# Interface changes in an antibody Fv against chromosome 15 open reading frame 40

Target, chromosome 15 open reading frame 40: MPKKAGAASKGKNQSKEPERVPLPLGPVAVDAKGCVTIAIHAKPGSKQSAVTDLTSEAVNIAIAAPPTEGEANTELCRYLSKVLELRKSDVVLDKGGKSREKVVKLLASTTPEEILEKLKKEAEKE

Starting Fv, with heavy (HC) and light (LC) chains each numbered sequentially: VH: QVQLVQSGAEVKKPGASVKVSCKASGYTFTDFGLNWMRQAPGQGLEWMGWIITDVGKPTYADKFQGRVTFTLDTSISTAYMELSRLRSDDTAVYYCARFAPGGYLLFLYWGQGTLVTVSS VL: DVVMTQSPLSLPVTLGQPASISCRSSQSLVLSNGETWLHWYLQKPGQSPQLLIYLVSNRASGVPDRFSGSGSGTDFTLKISRVEAEDVGVYYCMQAFKLPLTFGQGTKLEIK

Backbone model:
């Protein structure tokens, strides 16, 4: 995608600096702030919170909370903070508060490969 | 036009602290992370860390943990780097740099640099 | 830490001739999606660094096509097909695969 914009000054090139988003690392990405983001497909109303699968587009997460948006979102972020070994304050819901398709943003010093590895390990558990 | 303008050169004695500012213009300050690098005379570039500009949360390279502090004043689109307990080998040009859009963790715009000289 | 090693560290070149700079990483920089997060910067005399090439081989905006990047895994090369006077400066490779972000030592290109 691209872009943009930006025709700043005359005499410059016709295109802006790097214009495409990195190819996804499965369901993870890095944003312009340097934060890792995770695409989530949520299944509220489960008996236990669990990473059930990783697809090329999302982490499928069963959520042990009623399907009400506030409760499911809070449990999602709490669960992910445990799985990723991060503080609860470092795991925030960025998009999809009222949707099963959510994006979680991590406010921590980490890399997309490190996060993807932890999610894969968790999905391999029962 | 995107610009990062840094504060002027500093001369410090060992044991002191220095605080370098980086004022951003030409874009929405809180949309992009800011990084700090340094370059000792005749040496290469060294990454010191970055700060998430909308929440003010820093990440420091381990080498600088405990001596460096990144802060912000978002009301004037300005980031600060403070380095304490200065040693002579902290003599360097210090740069701020903004991440590119798209998230490849690469530095698209750089400040002009601030020379910090630490001498007895 | 990922160590980035450049060679040569000093590169005198005759105007109009090709130049080649090597960058080697202490581990693979290939992410799970197949991308390689290896970037090149140029620092011209008296200036701040500027982005030259990103993701191994993509030229940044305004970079002439005489600059090209290549490589894979741990071995990377920056080439200039015909060196011009404005190409003088120090070239740095940088990896963005793992924290801390690390640069090579730099290659100083000079006209002889």
């Amino acid at each position: 995608m691209p872009k943009k914009a930006g025709a700043a000054s005359k005499g410059k090139n016709q295109s802006k600096e790097p214009e495409r988003v990195p190819l996804p690392l499965g369901p993870v990405a890095v944003d312009a702030k340097g934060c890792v983001t995770i695409a989530i497909h949520a299944k509220p109303g489960s008996k236990q919170s669990a990473v059930t699968d990783l697809t090329s587009e999302a982490v499928n997460i069963a959520i042990a909370a009623p399907p009400t948006e506030g409760e499911a979102n809070t449990e999602l972020c709490r669960y992910l903070s445990k799985v990723l070994e991060l503080r609860k304050s470092d795991v925030v819901l960025d998009k999809g508060g009222k949707s099963r398709e959510k994006v979680v943003k991590l406010l921590a010093s980490t890399t997309p490969e490190e996060i993807l590895e932890k999610l894969k390990k968790e999905a391999e558990k029962e | 036009q995107v610009q990062l303008v840094q504060s002027g050169a500093e001369v410090k004695k060992p044991g002191a602290s220095v605080k370098v500012s980086c004022k951003a213009s030409g874009y929405t300050f809180t949309d992009f992370g800011l990084n700090w690098m340094r370059q000792a005379p005749g040496q290469g570039l060294e990454w010191m860390g970055w700060i998430i500009t909308d929440v003010g949360k820093p990440t420091y390279a381990d080498k600088f943990q405990g001596r460096v502090t990144f802060t912000l004043d978002t009301s004037i689109s300005t980031a600060y780097m403070e380095l304490s307990r200065l040693r002579s080998d902290d003599t360097a040009v210090y740069y701020c740099a903004r991440f590119a859009p798209g998230g490849y963790l690469l530095f698209l715009y750089w400040g002009q640099g601030t020379l910090v000289t630490v001498s007895s | 830490d990922v160590v980035m090693t450049q060679s040569p560290l000093s590169l005198p070149v005759t105007l109009g001739q090709p130049a080649s700079i090597s960058c080697r990483s202490s581990q693979s920089l290939v992410l799970s999606n197949g991308e390689t997060w290896l970037h090149w910067y140029l620092q011209k005399p008296g200036q701040s660094p500027q982005l030259l090439i990103y993701l191994v081989s993509n030229r940044a905006s305004g970079v002439p096509d005489r600059f090209s990047g290549s490589g894979s895994g741990t071995d990377f090369t920056l080439k200039i097909s015909r060196v011009e006077a404005e190409d003088v400066g120090v070239y740095y490779c940088m990896q963005a695969f793992k924290l801390p972000l690390t640069f090579g030592q730099g290659t100083k290109l000079e006209i002889k």

All structures and outcomes here are computed from predicted models of the interface, and none is measured.

## HC CDR-H1, CDR-H2 and the LC framework

The predicted effect of HC G33P + HC T59I + HC G103P + LC S61E on binding is strongly detrimental. In the starting design, which is the current lead, HC G33 forms a backbone hydrogen bond with target A32, HC T59 rests on target S109, and LC S61 meets target K16. The mutant cannot be placed reliably on the target. Proline may distort the HC loops, but no change is tested alone.

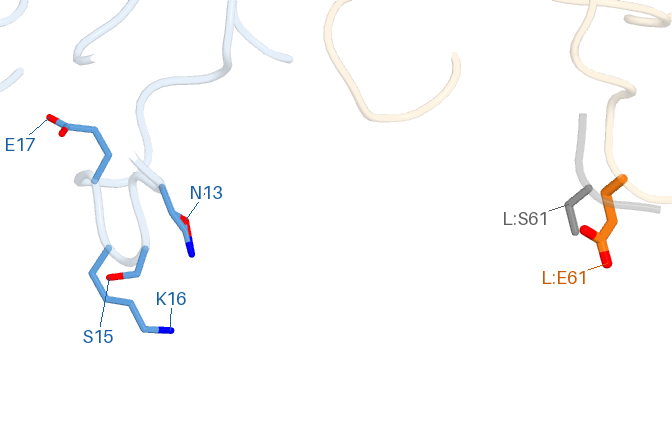
LC S61E near target N13, S15, K16 and E17, with the old side chain gray, the new one orange and target residues blue. Each close-up shows one of several predicted models, with close polar atoms joined by dashes; the text follows the consensus of the predictions, so the two can differ.

With HC G33N + HC L106V + LC L31I + LC S61D, the Fv is predicted to rank far below the current lead. HC L106 and LC L31 have little or no target contact to lose, yet no dependable binding mode emerges. HC G33 and LC S61 are again replaced together, so either could be sensitive.

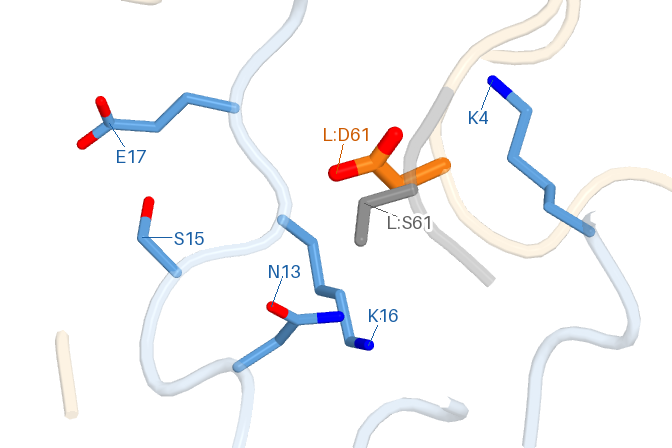
LC S61D with target K4, N13, S15, K16 and E17.

The modelled outcome of HC V55T for target engagement is a loss. Neither side chain makes steady contact from this CDR-H2 position, but HC W50 loses its packing against target G34. The more polar threonine may act indirectly, through the shape of the loop.

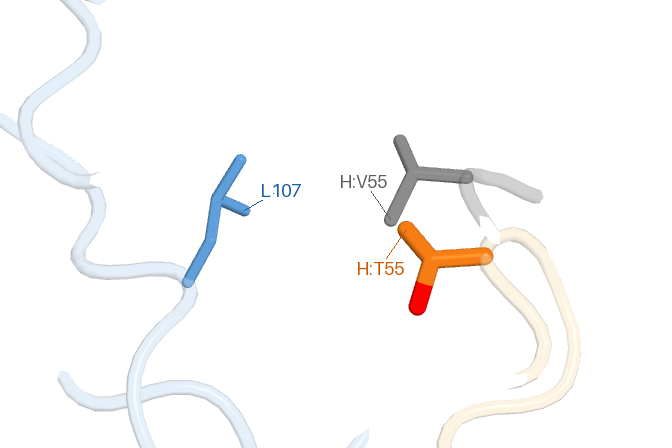
HC V55T with target L107.

With HC I52Y, the Fv is expected to bind less avidly. The isoleucine lies against target C35 and L107. Tyrosine keeps those contacts, reaches target K33 and G34, and hydrogen-bonds to the backbone of target A108. However, HC W50 parts from target G34 and HC Y104 from target V21, suggesting that the ring fits at the expense of other packing.

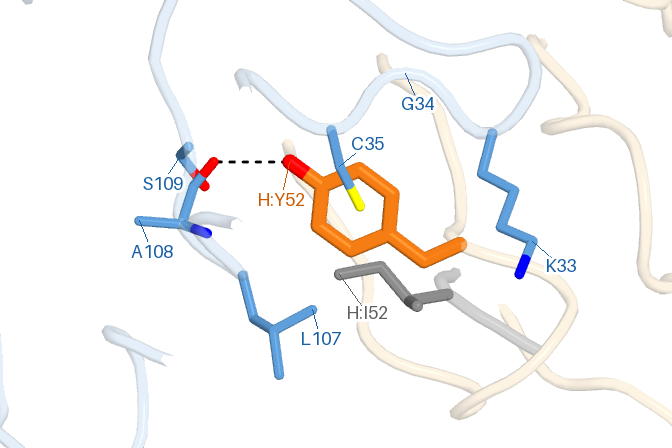
HC I52Y among target K33, G34, C35, L107, A108 and S109.

## HC CDR-H3

For HC P101E + HC G102L + HC L105G + LC W37Y, computed binding is much lower. In the current lead, HC L105 and LC W37 both cover target V30, and the tryptophan also meets target P112. Their replacements only graze these residues, and the pose shifts. HC L102 reaches target L23, while HC E101 gains a backbone hydrogen bond to target E17 but brings like charges together. Lost nonpolar packing and repulsion are both plausible causes.

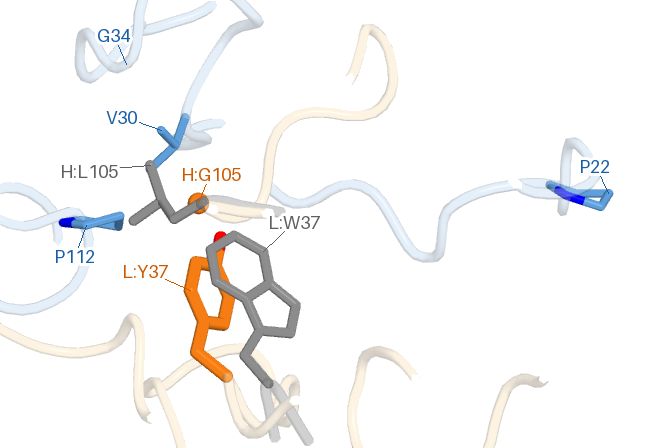
LC W37Y + HC L105G with target P22, V30, G34 and P112.

The effect of HC F99P alone on predicted binding is severely detrimental. The phenylalanine lies against target K33 and G34, and with proline the complex has no trustworthy pose. Proline removes the aromatic surface and constrains the base of CDR-H3, and either could account for the loss.

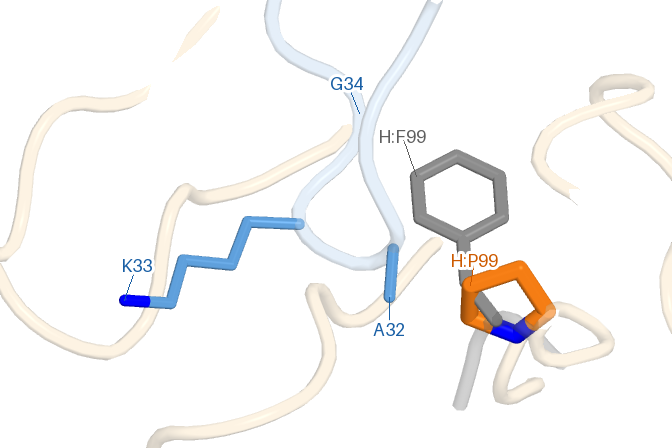
HC F99P with target A32, K33 and G34.

With HC G33E + HC P101W + HC Y104W + HC L105E, the Fv ranks far below the current lead as a predicted binder. The changes affect the HC G33 backbone bond to target A32 and the packing of HC Y104 and HC L105 against target V21 and V30. A carboxylate probably suits that nonpolar patch poorly, although the mutant's placement is too uncertain to confirm this.

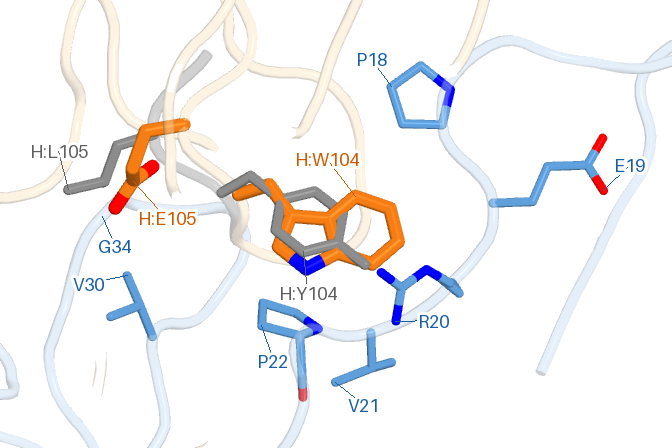
HC L105E + HC Y104W, laid onto the earlier design's pose, with target P18 to P22, V30 and G34.

## LC CDR-L1 and CDR-L3 with the HC loops

The computed outcome of LC S32I for engagement is a loss. Serine hydrogen-bonds to target E113 through its backbone and its hydroxyl. Isoleucine keeps the backbone bond and the contact with target L116, but has no hydroxyl to offer. The salt bridge from HC D54 to target K105 also disappears, as does LC N33 packing against target L25. A small polar residue appears better suited to this acidic spot on the helix.

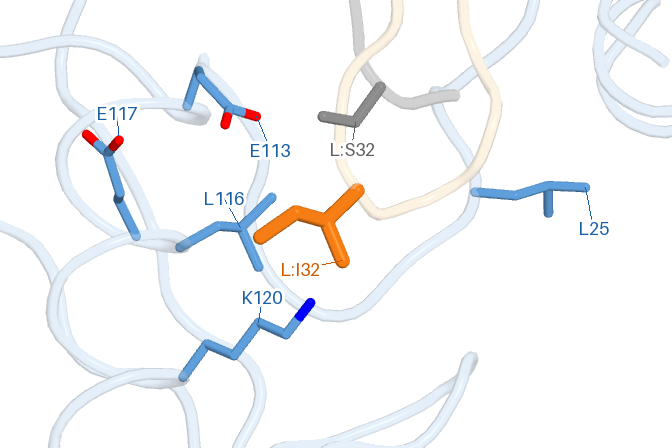
LC S32I with target L25, E113, L116, E117 and K120.

With HC G102D + HC L106Y + LC F97V + LC K98S, the models suggest less avid binding. LC F97 leans on target E113, whereas valine makes a backbone hydrogen bond to target T111 instead. The other positions have at most marginal contact before and after, so the contacts do not clearly explain the decline.

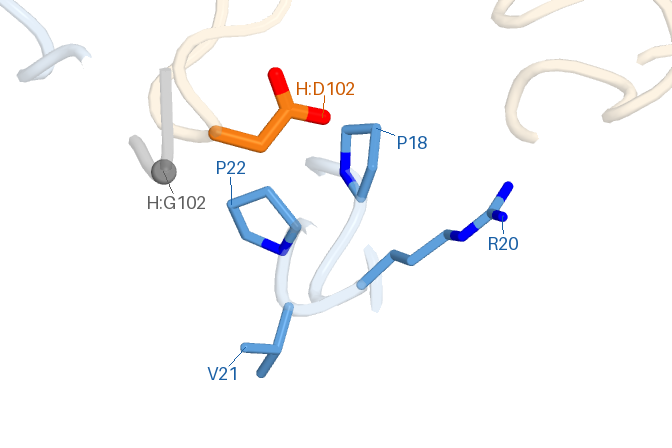
HC G102D with target P18, R20, V21 and P22.

For HC L108N + LC L31Y + LC N33W + LC A60H, predicted binding is about steady. LC Y31 settles against target P112, E113 and L116, and LC W33 spreads over target L25, G26, P27 and L116. In the shifted pose, HC Y104 gains target L23 and P24. However, HC position 108 leaves target E17, HC W50 leaves target G34, HC F99 leaves target K33, and LC S32 loses its backbone bond to target E113. Gains and losses seem to cancel, and the changes are not kept.

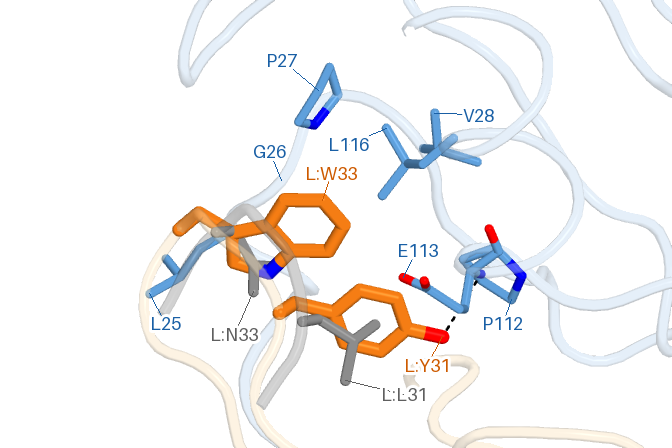
LC N33W + LC L31Y, with the old binder laid onto the new pose, beside target L25 to V28, P112, E113 and L116.

The modelled effect of HC P101V + HC G103I + LC W37Y + LC A60R on binding is strongly detrimental. No reliable pose remains. Isoleucine may crowd the spot where HC G103 skims target V30 and D31, and tyrosine may cover target V30 and P112 less well than LC W37 does. Neither possibility is isolated.

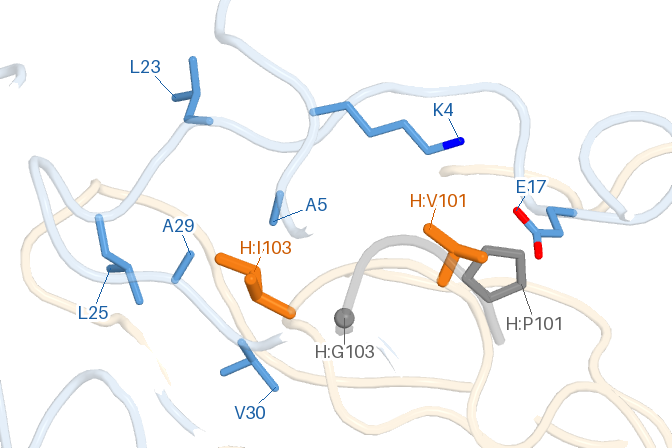
HC G103I + HC P101V with target K4, A5, E17, L23, L25, A29 and V30.

With HC F99Y + HC L105V + HC L108F + LC E35R, the Fv is expected to rank below the current lead. The new HC side chains keep their partners, target K33, G34, V30 and E17, and LC position 35 stays peripheral. The pose nevertheless moves, bringing HC Y104 to target L25 and taking LC W37 off target V30. Poorer coverage of that valine may contribute.

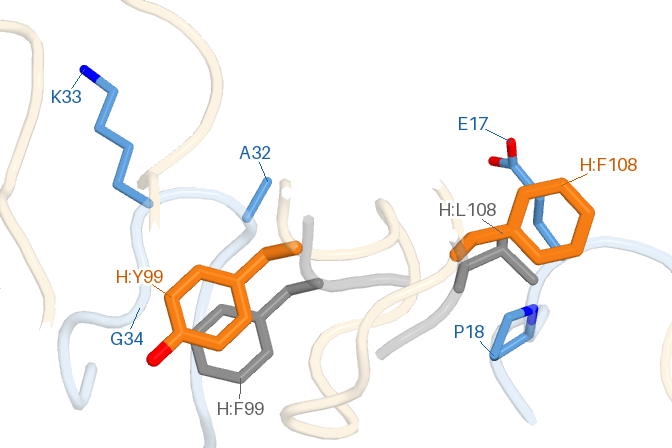
HC F99Y + HC L108F with target E17, P18, A32, K33 and G34.

The predicted outcome of HC F32Y + HC I52W + LC L31S + LC F97R for engagement is a large loss. In the current lead, HC F32 contacts target A32, HC I52 contacts target C35 and L107, and LC F97 contacts target E113. The mutant has no well-defined placement. Excess bulk at HC position 52 would agree with the tyrosine result, but the other changes may share responsibility.

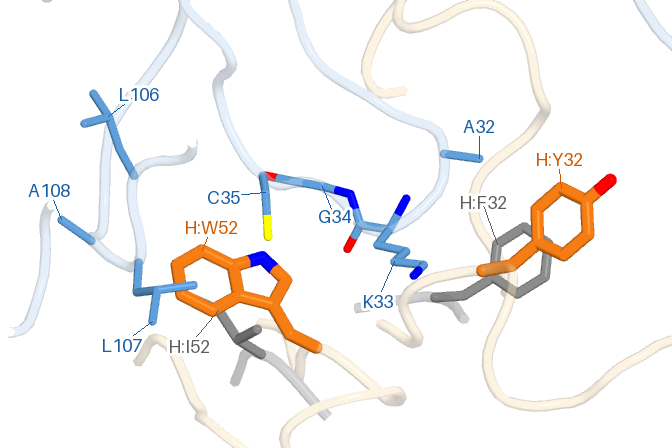
HC I52W + HC F32Y with target A32 to C35 and L106 to A108.

With HC D31F + HC G102W + LC N33Y + LC E35F, the Fv is predicted to bind about as avidly as before. LC Y33 reaches target G26, P27, L54, T55, S56 and L116, LC F35 meets target L25, and LC K98 gains a salt bridge to target E117. The new HC aromatics add no firm contact. The altered pose breaks the links from HC W50 to target G34, from HC D54 to target K105, and from the LC S32 backbone to target E113, which may offset the gains. The starting design remains the current lead.

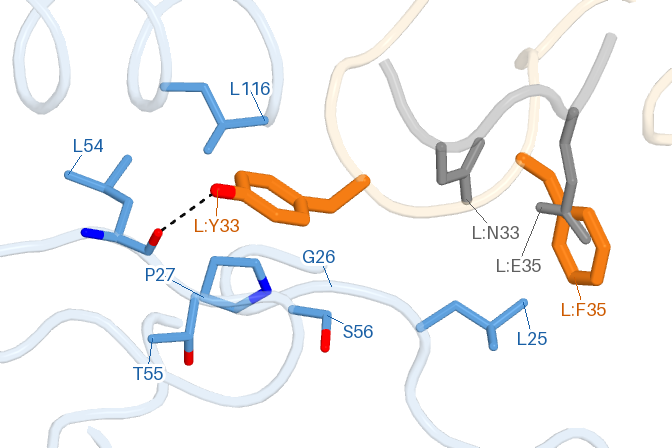
LC N33Y + LC E35F with target L25 to P27, L54 to S56 and L116.

For LC N33Y + LC A96S + LC F97N + LC K98W, computed binding is higher, and this mutant becomes the current lead. Where LC N33 touches target P24 and L25, tyrosine spans target L25, G26, P27, S56 and L116. LC K98 only brushes target T111, whereas tryptophan lies along target E113 and E114. LC N97 trades packing against target E113 for a backbone bond to target T111, and LC S96 makes no steady contact.

The pose shifts here too, adding contact between HC L105 and target G34, but the existing HC contacts and the LC S32 backbone bond survive. Adding aromatic surface without those losses may explain the gain, though no single change can be credited.

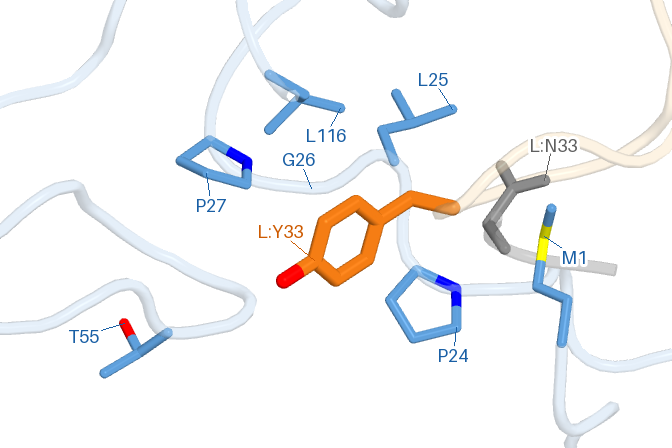
LC N33Y with target M1, P24 to P27, T55 and L116.

The effect of HC D31T + HC F99R + LC S32G + LC Y33W on the new lead's predicted binding is severely detrimental. The changes remove the HC F99 ring from target K33 and G34, delete the LC S32 hydroxyl that now bonds to target E113 and K120, and enlarge LC Y33. The resulting pose is unreliable. Earlier single mutants point to HC position 99 and LC position 32 as likely contributors, and the changes are dropped.

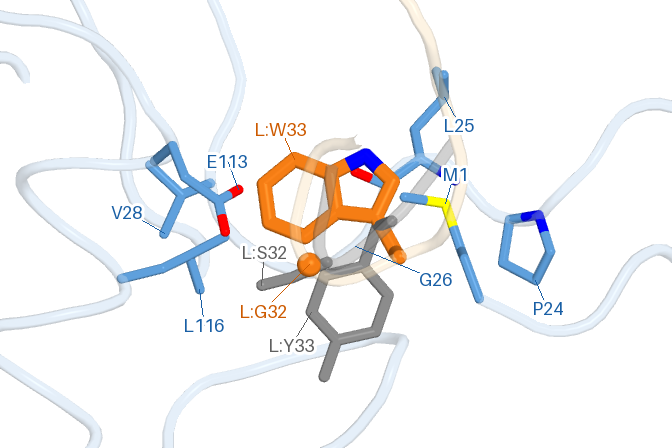
LC Y33W + LC S32G, laid onto the earlier design's pose, with target M1, P24 to G26, V28, E113 and L116.

## HC CDR-H3 beside target V30

With HC L105R, the Fv is predicted to rank above the current lead, and the change is kept. Leucine offers only nonpolar contact with target V30 and G34. Arginine still lies against target V30 and also hydrogen-bonds to the backbones of target G34 and T110. The pose adjusts, and LC N97 loses its backbone bond to target T111. Arginine forms no salt bridge, so its advantage probably comes from a long aliphatic stem that delivers hydrogen-bond donors to backbone carbonyls.

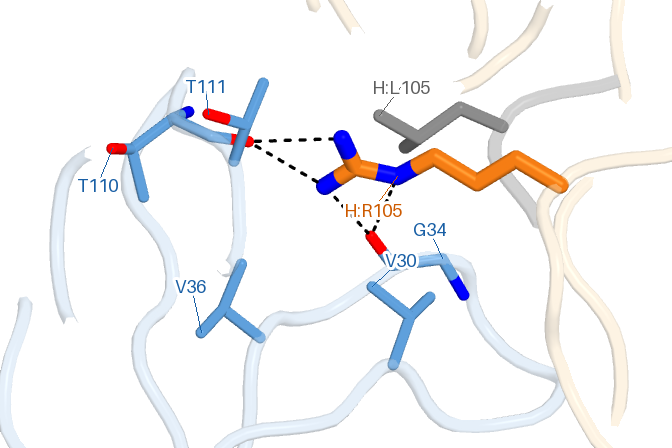
HC L105R with target V30, G34, V36, T110 and T111.

## The complete interface

The best design carries HC L105R + LC N33Y + LC A96S + LC F97N + LC K98W. It ranks far above the start in predicted binding, and its interface is modelled with confidence.

Final sequence: VH: QVQLVQSGAEVKKPGASVKVSCKASGYTFTDFGLNWMRQAPGQGLEWMGWIITDVGKPTYADKFQGRVTFTLDTSISTAYMELSRLRSDDTAVYYCARFAPGGYRLFLYWGQGTLVTVSS VL: DVVMTQSPLSLPVTLGQPASISCRSSQSLVLSYGETWLHWYLQKPGQSPQLLIYLVSNRASGVPDRFSGSGSGTDFTLKISRVEAEDVGVYYCMQSNWLPLTFGQGTKLEIK

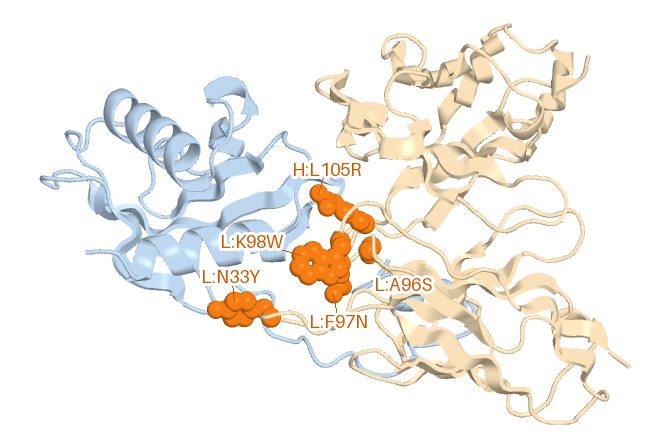
The whole final complex, with the target pale blue, the binder pale orange and side chains that differ from the start as orange spheres.

The predictions favor a close HC fit around target A32 to C35. Aromatics at HC F32, W50 and F99 surround this segment, HC G33 bonds to its backbone, and the aliphatic HC I52 spans target C35 and L107. Complementary charges flank it, with HC D54 pairing with target K33 and K105, and HC K57 with target D90. At target V30, they favor LC W37 together with an arginine at HC position 105, the only change that improves the design when tested alone.

On the LC side, the models favor a small hydrogen-bonding serine at LC position 32, facing target E113 and K120. As part of a combined change, they also favor LC Y33 over the target L25 to P27 loop and LC W98 along target E113 and E114.

The single mutants argue against proline at HC position 99, a bulky ring at HC position 52, threonine at HC position 55 and isoleucine at LC position 32. Replacing HC G33, HC G103, LC W37 or LC S61 always accompanies a large predicted loss, though only in combined mutants. New aromatic contacts appear to help when the established packing and hydrogen bonds stay in place.